Edits to a nanobody against a corrinoid adenosyltransferase

The target is a corrinoid adenosyltransferase from Verrucomicrobiota, and the binder is a nanobody.

Target sequence, counted from 1 along the chain shown: MSIATKTGDDGTTALLFRKRVSKTHPRVMTYGRVDELSSALGLCRAFSQDEVTKAAILQIQQQLIHFMGELATDDEDQERYQEKYGKDAITMDMVDRFSDLVKEKEETVTFRGWTFAGETVADAFFDQARTTCRRAERGVVALKESGATIRPELIQYLNRLADLLWLWGREHA

Starting nanobody, counted the same way: DVQLQESGGGLVQAGGSLRLSCAASGSTFLFYAMGWWRQAPGKEREFVARIISGGRIDLADSVKGRFTISIDSAENTLALQMNRLKPEDTAVYYCFAKNGREYWGQGTQVTVSS

Modelled complex:
Amino acid sequence: MSIATKTGDDGTTALLFRKRVSKTHPRVMTYGRVDELSSALGLCRAFSQDEVTKAAILQIQQQLIHFMGELATDDEDQERYQEKYGKDAITMDMVDRFSDLVKEKEETVTFRGWTFAGETVADAFFDQARTTCRRAERGVVALKESGATIRPELIQYLNRLADLLWLWGREHA
Amino acid sequence: DVQLQESGGGLVQAGGSLRLSCAASGSTFLFYAMGWWRQAPGKEREFVARIISGGRIDLADSVKGRFTISIDSAENTLALQMNRLKPEDTAVYYCFAKNGREYWGQGTQVTVSS
């Protein structure tokens, strides 16, 4: 079978559980923002010289697969998603681990007032990932405000990850 | 949810080398620091080596120049290369990781004969 299946040539795509929707469906647009974040994290991982940070980023990219799967699940299928994929779902424990890591790094990172990313290639990519993360968070918030079923863990995850990305950027400057 | 499993311990003659590995398993995890502690019979657990997010490596004075710590981020494994081993290095070696919580392995025995 060809990689080019042509099933989306009419401007539609499938959500999980084979539900066809417009490519501009709010859920499709929102998980597309998270997909962009994962790509930005890939650049951070490729250019970091810190093996601990590279391992962390890879784990986050793996978590984002499940983040996107949950976003790609329509409201009526959310219970079905949790039954089938819940063991890999985004959890508050993941958010708490980000919070703990942020706290540890705040104790060691020196703040020197206003600063701009770009001292190094790596710090620039971390800052771009940070802004991409905040844009994805705004997308999830907008999706929730439109009435979609969105667990609070998803928003908290992105909010905390953006803080961590800022600190990682400072460490790579 | 996170489990650390050490491997690579054993018996070695003084002057020899061993490589310890620590695999992390379980659900997704993030660490600020990973490292090695050891405990000799009748003594308290003591720090050996750690690597900290940001790339800093700390080594106990007693192992500087002989031990090297590294991480394989793709395999999510921590290693301790131990060269020029001495009988004083005989201990149970524990893998350690931290991110707001402390995680410890069960330990692997290293015995250095004279």

Nobody has made or tested any binder described here; the structures are computed, and so are the effects on binding.

Problem: The first step changes Gly54 to Arg, in the second binding loop (CDR2) of the starting nanobody. Tag the predicted effect on binding with one of: better, worse, tie.

Solution: Worse, and by a large margin in the prediction, so the starting design remains the running best. Gly54 has no side chain, and its backbone hydrogen-bonds to the target's Asp50. With Arg54 the model no longer settles on a trustworthy placement of the nanobody, so no new contact can be relied on. Opposite charges might have suggested a good match between Arg and Asp50, but the likelier issue is size: a long side chain now has to fit where there was none.

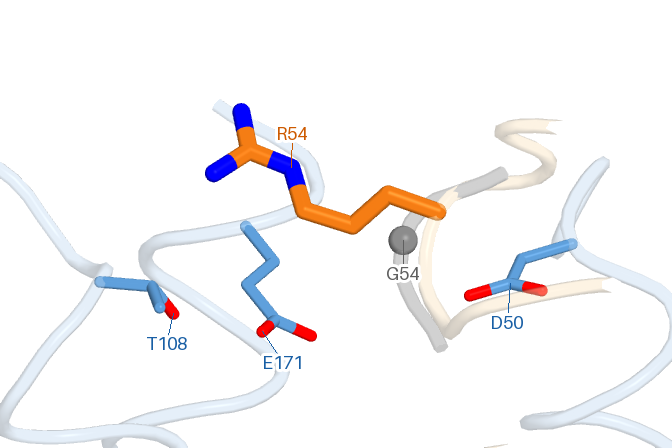
Close-up of Gly54 to Arg, with the old side chain in gray, the new one in orange and the target's Asp50, Thr108 and Glu171 in blue. Each close-up shows one of several predicted models, with close polar atoms joined by dashes; the text counts only contacts that most of the models share.

Problem: I'm sorry to bother you, but could you say whether Asn99 to Asp, in the third loop (CDR3), is a favourable change for binding the target?

Solution: No, it is predicted to be unfavourable; binding gets worse, and the running best is unchanged. In the running best, the side chain of Asn99 hydrogen-bonds to the target's backbone at Arg97 and Leu101, and it also rests against Arg97. The Asp99 variant has no dependable modelled pose, so its contacts cannot be read. Asp is almost the same size as Asn but carries a negative charge, so the charge, rather than the bulk, is the probable cause.

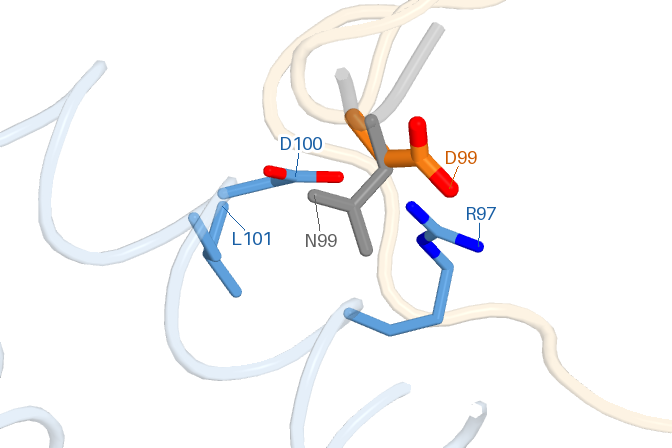
Close-up of Asn99 to Asp, with the target's Arg97, Asp100 and Leu101.

Problem: I would be grateful to learn whether the Gly55 to Tyr variant, changed in CDR2 next to Gly54, is expected to keep, gain or lose binding to the target.

Solution: It is expected to lose binding, and heavily, so the edit is dropped. Gly55 makes only a slight contact with the target's Asp50, which means that little is given up directly. What changes is the bulk: Tyr brings a large aromatic ring to a position that had no side chain at all. The model finds no reliable way to dock this variant, and crowding is a reasonable inference, though the missing pose means it cannot be checked.

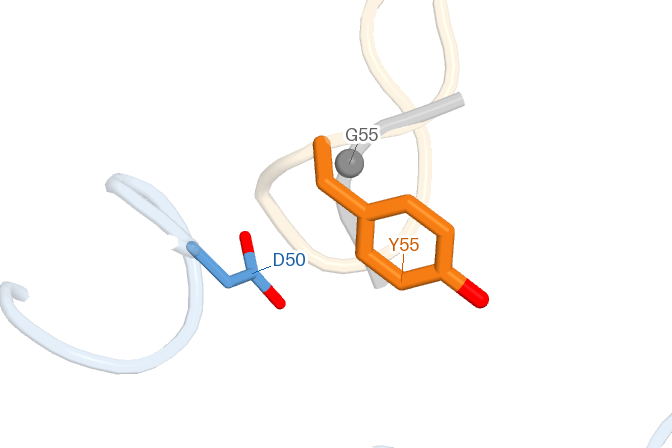
Close-up of Gly55 to Tyr, with the variant laid onto the earlier design's pose and the target's Asp50 shown.

Problem: What is the expected affinity change when Ile51, also in CDR2, becomes Val in the running best?

Solution: None to speak of; the prediction is a tie, and the running best keeps Ile51. Ile51 lies against the target's Val52, and Val51 does the same. Both side chains are nonpolar and branched, and Val is smaller by one carbon. That small loss of greasy surface seems to be tolerated here, presumably because the nonpolar contact with Val52 survives.

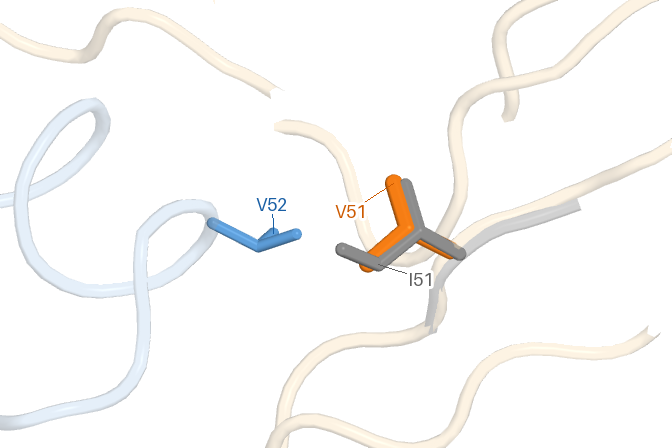
Close-up of Ile51 to Val, with the target's Val52.

Problem: The next step takes Ser53 to Thr, again in CDR2. Tag the variant's predicted binding with one of: better, worse, tie.

Solution: Worse, with a large predicted loss, and the running best stands. Ser53 touches the target's Val52 and hydrogen-bonds to Thr53 and Lys105, so this small side chain has several partners. Thr keeps the hydroxyl group and adds only a methyl group, yet the model can no longer place the binder with confidence. Since the polar group is still there, the extra bulk is the more likely culprit, which would mean that this position has little room to spare.

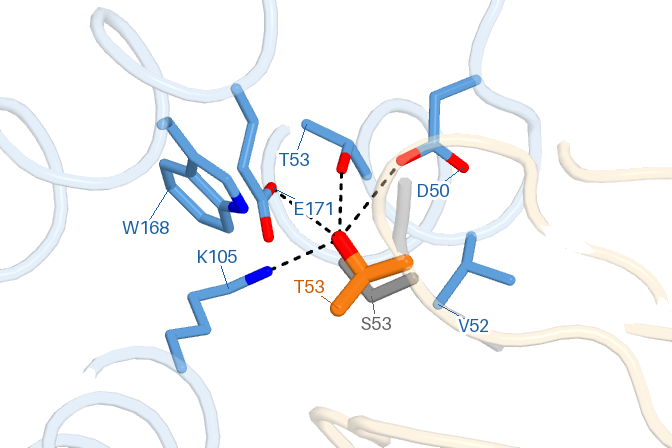
Close-up of Ser53 to Thr, with the target's Asp50, Val52, Thr53, Lys105, Trp168 and Glu171.

Problem: I'm sorry to trouble you again, but is Tyr32 to His, in the first loop (CDR1), a favourable change for binding the target?

Solution: Neutral, neither favourable nor harmful, as far as the prediction can tell. The running best therefore keeps Tyr32. Tyr32 lies against three target residues, Leu101, Glu104 and Lys105, while His32 is left with Glu104 alone. A smaller ring covering less of the target might be expected to cost something. The tie suggests that the lost contacts contribute little, or that something else makes up for them; the contacts do not say which.

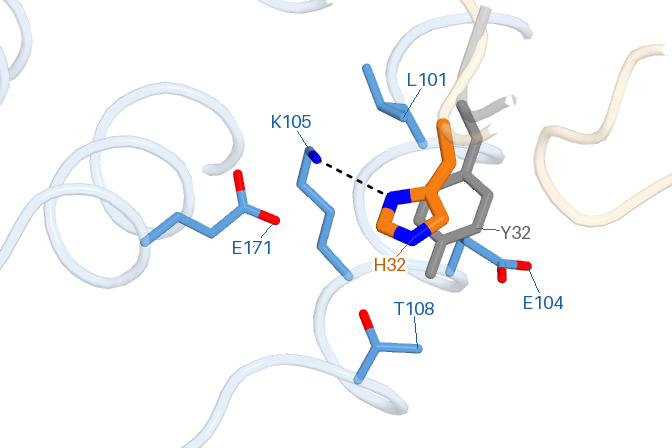
Close-up of Tyr32 to His, with the target's Leu101, Glu104, Lys105, Thr108 and Glu171.

Problem: I would like to learn whether Ile52 to His, in the middle of CDR2, is expected to keep, gain or lose binding.

Solution: It is likely to lose binding, according to the prediction, and the running best is unchanged. Ile52 has only marginal contact with the target's Asp50 and Val52, so the harm probably does not come from losing a strong direct contact. The His52 variant has no pose that can be trusted. One plausible reading is that this position suits a nonpolar side chain, and that the polar ring of His is a poor substitute.

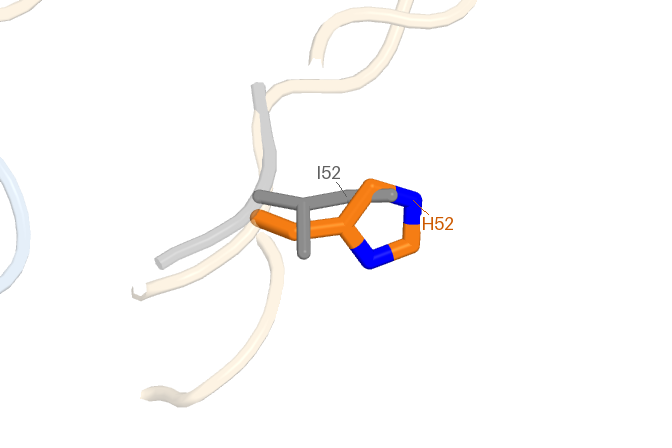
Close-up of Ile52 to His, where no target residue is close enough to be drawn.

Problem: What affinity change is expected for Thr28 to Tyr, near the start of CDR1?

Solution: No real change is predicted, so Thr28 stays in the running best. Thr28 only grazes the target, near Gln59, Gln63, Met94 and Arg97. Tyr28 settles more firmly against Gln63, Asp93 and Met94. Elsewhere in the model, the binder's Asn99 now touches Leu101, and the backbone of Gly100 hydrogen-bonds to Glu104. All this looks like an improvement on paper, yet the predicted binding does not follow, and the contacts do not explain why. More contact is not automatically better binding.

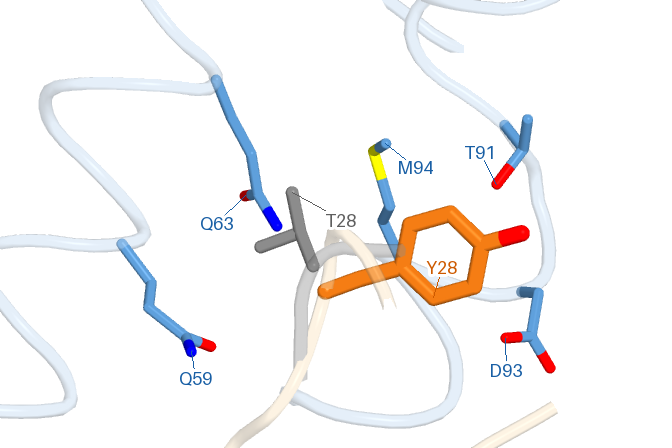
Close-up of Thr28 to Tyr, with the target's Gln59, Gln63, Thr91, Asp93 and Met94.

Problem: Ser53 comes up again, this time changed to Glu in the same running best. Better, worse or tie?

Solution: Worse, and again by a large predicted margin, so Ser53 is retained. Its contact with the target's Val52 and its hydrogen bonds to Thr53 and Lys105 are the features at stake. Glu could in principle pair with the positive charge of Lys105, but the model gives no convincing pose in which it does. Like Thr, Glu is larger than Ser, so limited space is an explanation that fits both edits at this position.

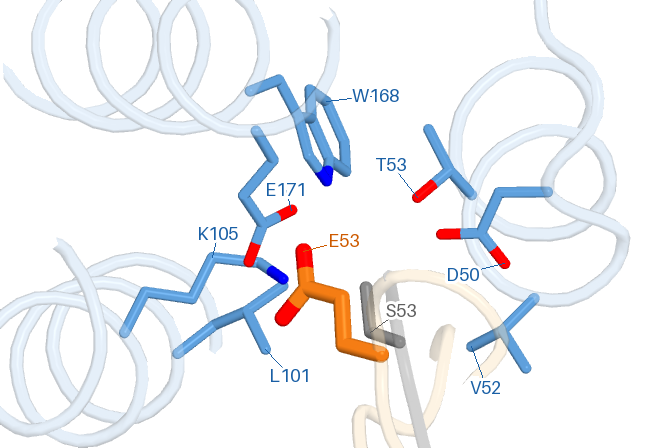
Close-up of Ser53 to Glu, with the variant laid onto the earlier design's pose and the target's Asp50, Val52, Thr53, Leu101, Lys105, Trp168 and Glu171 shown.

Problem: Could you say whether Gly54 to Val, a small nonpolar replacement in CDR2, is a favourable change for binding the target?

Solution: No, it is unfavourable, with a large predicted loss, and the running best still carries Gly54. The backbone hydrogen bond from Gly54 to the target's Asp50 is what the model shows before the edit; afterwards it shows no placement worth trusting. Val is uncharged and much smaller than Arg, yet both fail here. The trait they share is having a side chain beyond what Gly offers, so the position probably needs Gly itself.

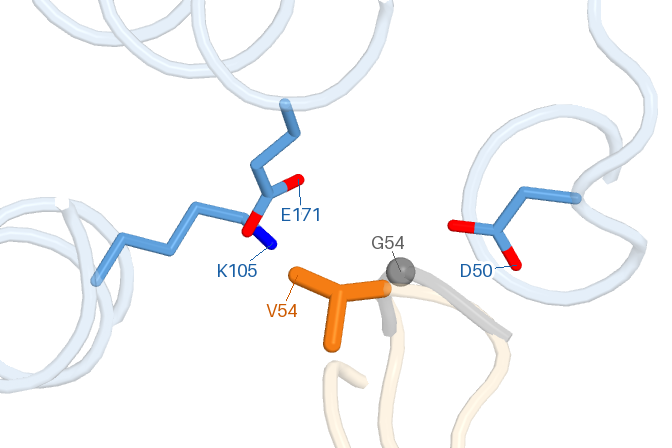
Close-up of Gly54 to Val, with the variant laid onto the earlier design's pose and the target's Asp50, Lys105 and Glu171 shown.

Problem: I would be grateful to learn whether Leu30 to Ile, in CDR1, is expected to keep, gain or lose binding to the target.

Solution: It is likely to gain binding; the prediction is plainly better, and Ile30 is carried forward in a new running best. Leu30 sits against the target's Ala56, Ile60 and Phe98. Ile30 keeps Ala56 and Ile60 and touches Gln59 in place of Phe98. The two side chains are equally greasy and equal in size, differing only in where they branch. The gain may therefore come from a better fit of shape, though one contact swapped for another is thin evidence.

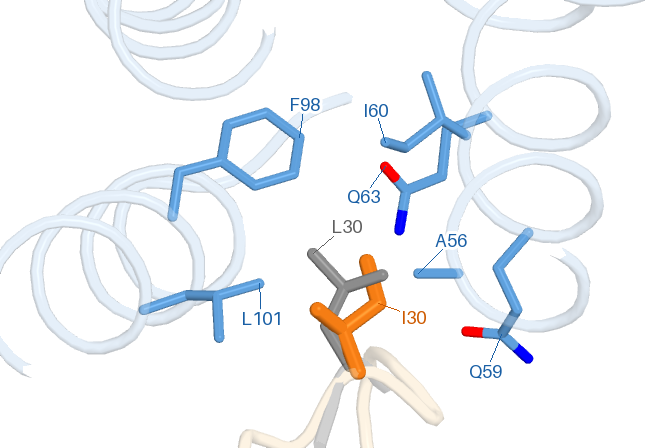
Close-up of Leu30 to Ile, with the target's Ala56, Gln59, Ile60, Gln63, Phe98 and Leu101.

Problem: Asn99 to Asp returns, now made in the running best that carries Ile30. What affinity change is expected?

Solution: A decrease; the variant is predicted to be worse here too, and Asn99 stays. This time the model offers a pose to read. The side chain of Asn99 hydrogen-bonds to the target's backbone at Arg97 and Leu101 and lies against Asp100 and Leu101. Asp99 gives up those hydrogen bonds and forms a salt bridge with Arg97, but its negative charge also comes close to that of Asp100. The repulsion, together with the lost hydrogen bonds, probably outweighs the new salt bridge.

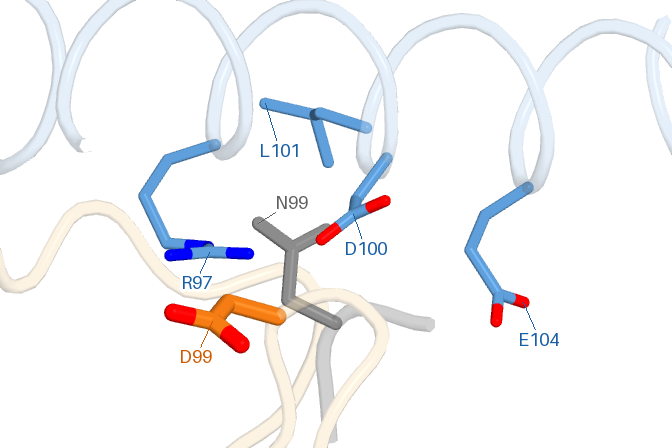
Close-up of Asn99 to Asp in the design carrying Ile30, with the target's Arg97, Asp100, Leu101 and Glu104.

Problem: In the next step Phe29, in CDR1, is cut back to Ala. Tag the variant's predicted binding: better, worse or tie.

Solution: Worse, by a large predicted margin, and the running best keeps Phe29. Phe29 lies against the target's Gln59. Ala removes the whole aromatic ring, and the model no longer finds a dependable pose. The simplest inference is that the ring's bulk and nonpolar surface matter here, whether by covering the target or by supporting the loop's shape; the contacts cannot separate the two.

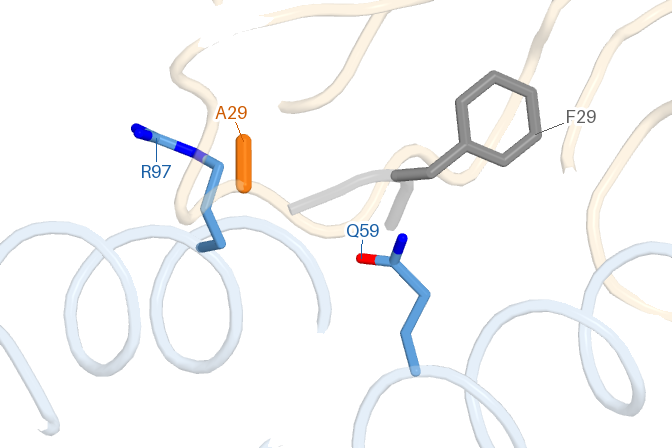
Close-up of Phe29 to Ala, with the variant laid onto the earlier design's pose and the target's Gln59 and Arg97 shown.

Problem: Might I ask whether Met34 to Leu, at the end of CDR1, is a favourable change for binding the target?

Solution: Yes, it is predicted to be favourable, and Leu34 joins Ile30 in the new running best. Met34 touches the target's Val52, and Leu34 does as well, so one nonpolar side chain replaces another. Around it, the backbone of Ile71 gains a hydrogen bond to Glu51, while Tyr32 loses one to Thr108. That is roughly an even trade, and the contacts do not really account for the improvement.

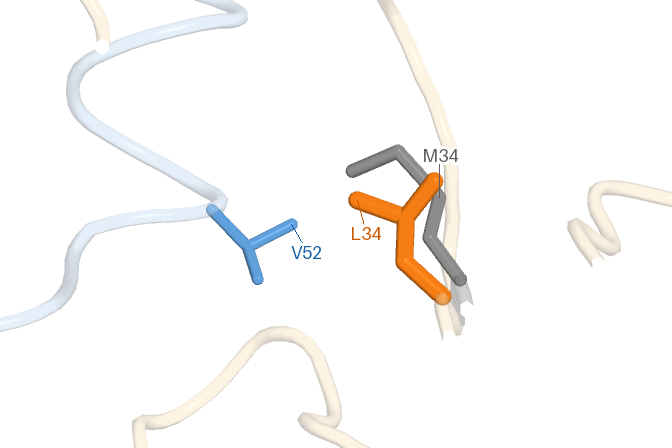
Close-up of Met34 to Leu, with the target's Val52.

Problem: Is the Ile52 to Lys variant, in CDR2, expected to keep, gain or lose binding to the target?

Solution: It is expected to lose binding, and by a large margin, so Ile52 remains. Lys52 has the same marginal contact with the target's Asp50 and Val52 that Ile52 has. The shifts are elsewhere: Ser73 gains a hydrogen bond to Glu51 and a contact with Lys54, and Asn99 gains a contact with Arg97. In exchange, Phe29 loses Ala55, the backbone of Ile71 loses its hydrogen bond to Glu51, and the side chain of Asn99 loses the one to Arg97's backbone. As with His52, a polar side chain replaces a nonpolar one, which is the likeliest common cause.

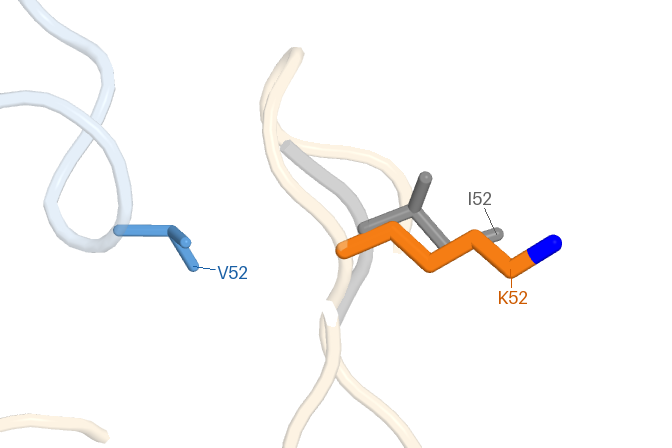
Close-up of Ile52 to Lys, with the target's Val52.

Problem: What is the expected affinity change when Lys98, in CDR3, becomes Ala?

Solution: A large decrease is predicted, and the running best holds on to Lys98. In the starting model Lys98 forms a salt bridge with the target's Glu104, but in the running best it makes only slight contact there. Ala98 has no charge to offer Glu104, and the variant's pose is not reliable. Losing that attraction is a plausible reason, although so slight a contact makes the size of the drop surprising.

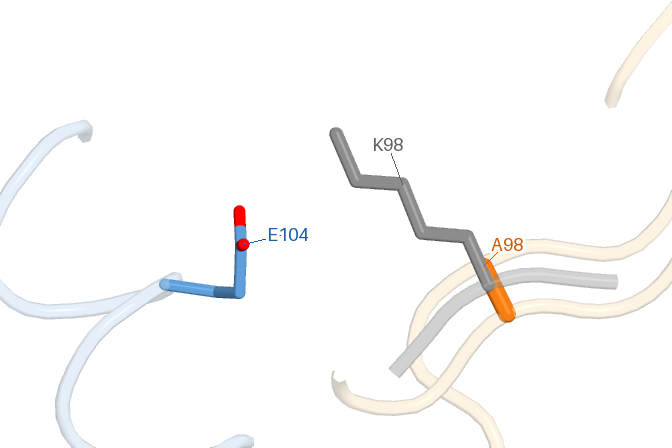
Close-up of Lys98 to Ala, with the target's Glu104.

Problem: Gly55 is edited once more, now to Arg. Better, worse or tie?

Solution: Worse, with a large predicted loss, so Gly55 stays in the running best. Its contact with the target's Asp50 is slight, and Arg might be thought to strengthen it through opposite charge. Instead the model loses any clear placement. Tyr and Arg differ in charge and in aromaticity, but both are bulky, so size is again the reason that fits both edits.

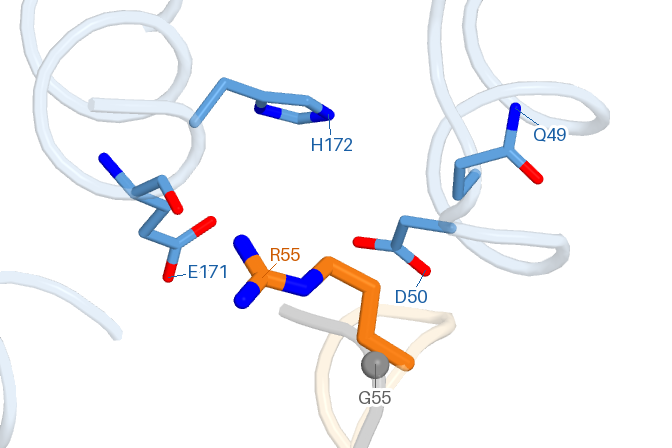
Close-up of Gly55 to Arg, with the variant laid onto the earlier design's pose and the target's Gln49, Asp50, Glu171 and His172 shown.

Problem: Could you say whether Ile51 to Phe, in CDR2, is a favourable change for binding the target?

Solution: Yes, favourable; the prediction is plainly better, and Phe51 enters the running best beside Ile30 and Leu34. Ile51 lies against the target's Val52, while Phe51 reaches both Val52 and Glu51. The backbone of Gly55 also gains a hydrogen bond to Asp50, and that of Ile71 loses one to Glu51. The larger nonpolar side chain probably helps by covering more of the target, which is consistent with the slightly smaller Val making no difference.

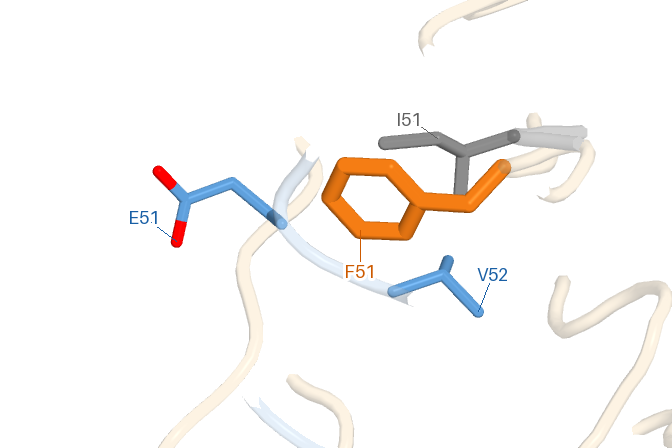
Close-up of Ile51 to Phe, with the target's Glu51 and Val52.

Problem: Which design is the overall best, and what does it carry?

Solution: It is the last running best, with Leu30 to Ile, Met34 to Leu and Ile51 to Phe. It is predicted to bind far better than the starting nanobody, and its modelled interface is held with moderate confidence.

Sequence of the best design: DVQLQESGGGLVQAGGSLRLSCAASGSTFIFYALGWWRQAPGKEREFVARFISGGRIDLADSVKGRFTISIDSAENTLALQMNRLKPEDTAVYYCFAKNGREYWGQGTQVTVSS

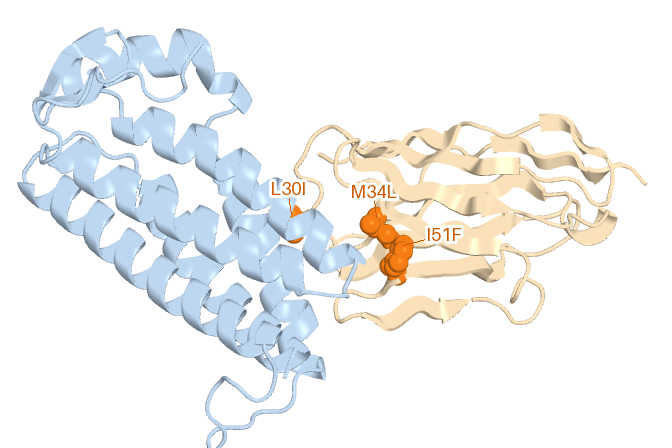
The whole complex of the best design, with the target in pale blue, the binder in pale orange and the side chains that differ from the start as orange spheres.

Problem: What does this target want from a binder, as far as the predictions go?

Solution: They favor nonpolar side chains of the right shape in CDR1 and CDR2. Position 30 does well with Ile against Ala56, Gln59, Ile60 and Phe98 of the target, and position 51 with Phe against Glu51 and Val52. Leu is preferred to Met at position 34, for reasons that stay unclear. Phe29 should keep its ring, and position 52 should stay nonpolar, since both His and Lys do worse there.

Small residues matter just as much. Gly54 and Gly55, whose backbones hydrogen-bond to Asp50 in the best design, do not accept any of the side chains tried, and Ser53 accepts neither Thr nor Glu. In CDR3, the predictions favor a neutral Asn99, hydrogen-bonded to the backbone of Arg97 and Leu101, and a positive Lys98 near Glu104. Positions 28 and 32 are more forgiving, at least toward the single edit tried at each. The things to avoid are bulk at positions 53 to 55, a negative charge at 99 near Asp100, and the assumption that an added contact or an apparent charge match must improve binding.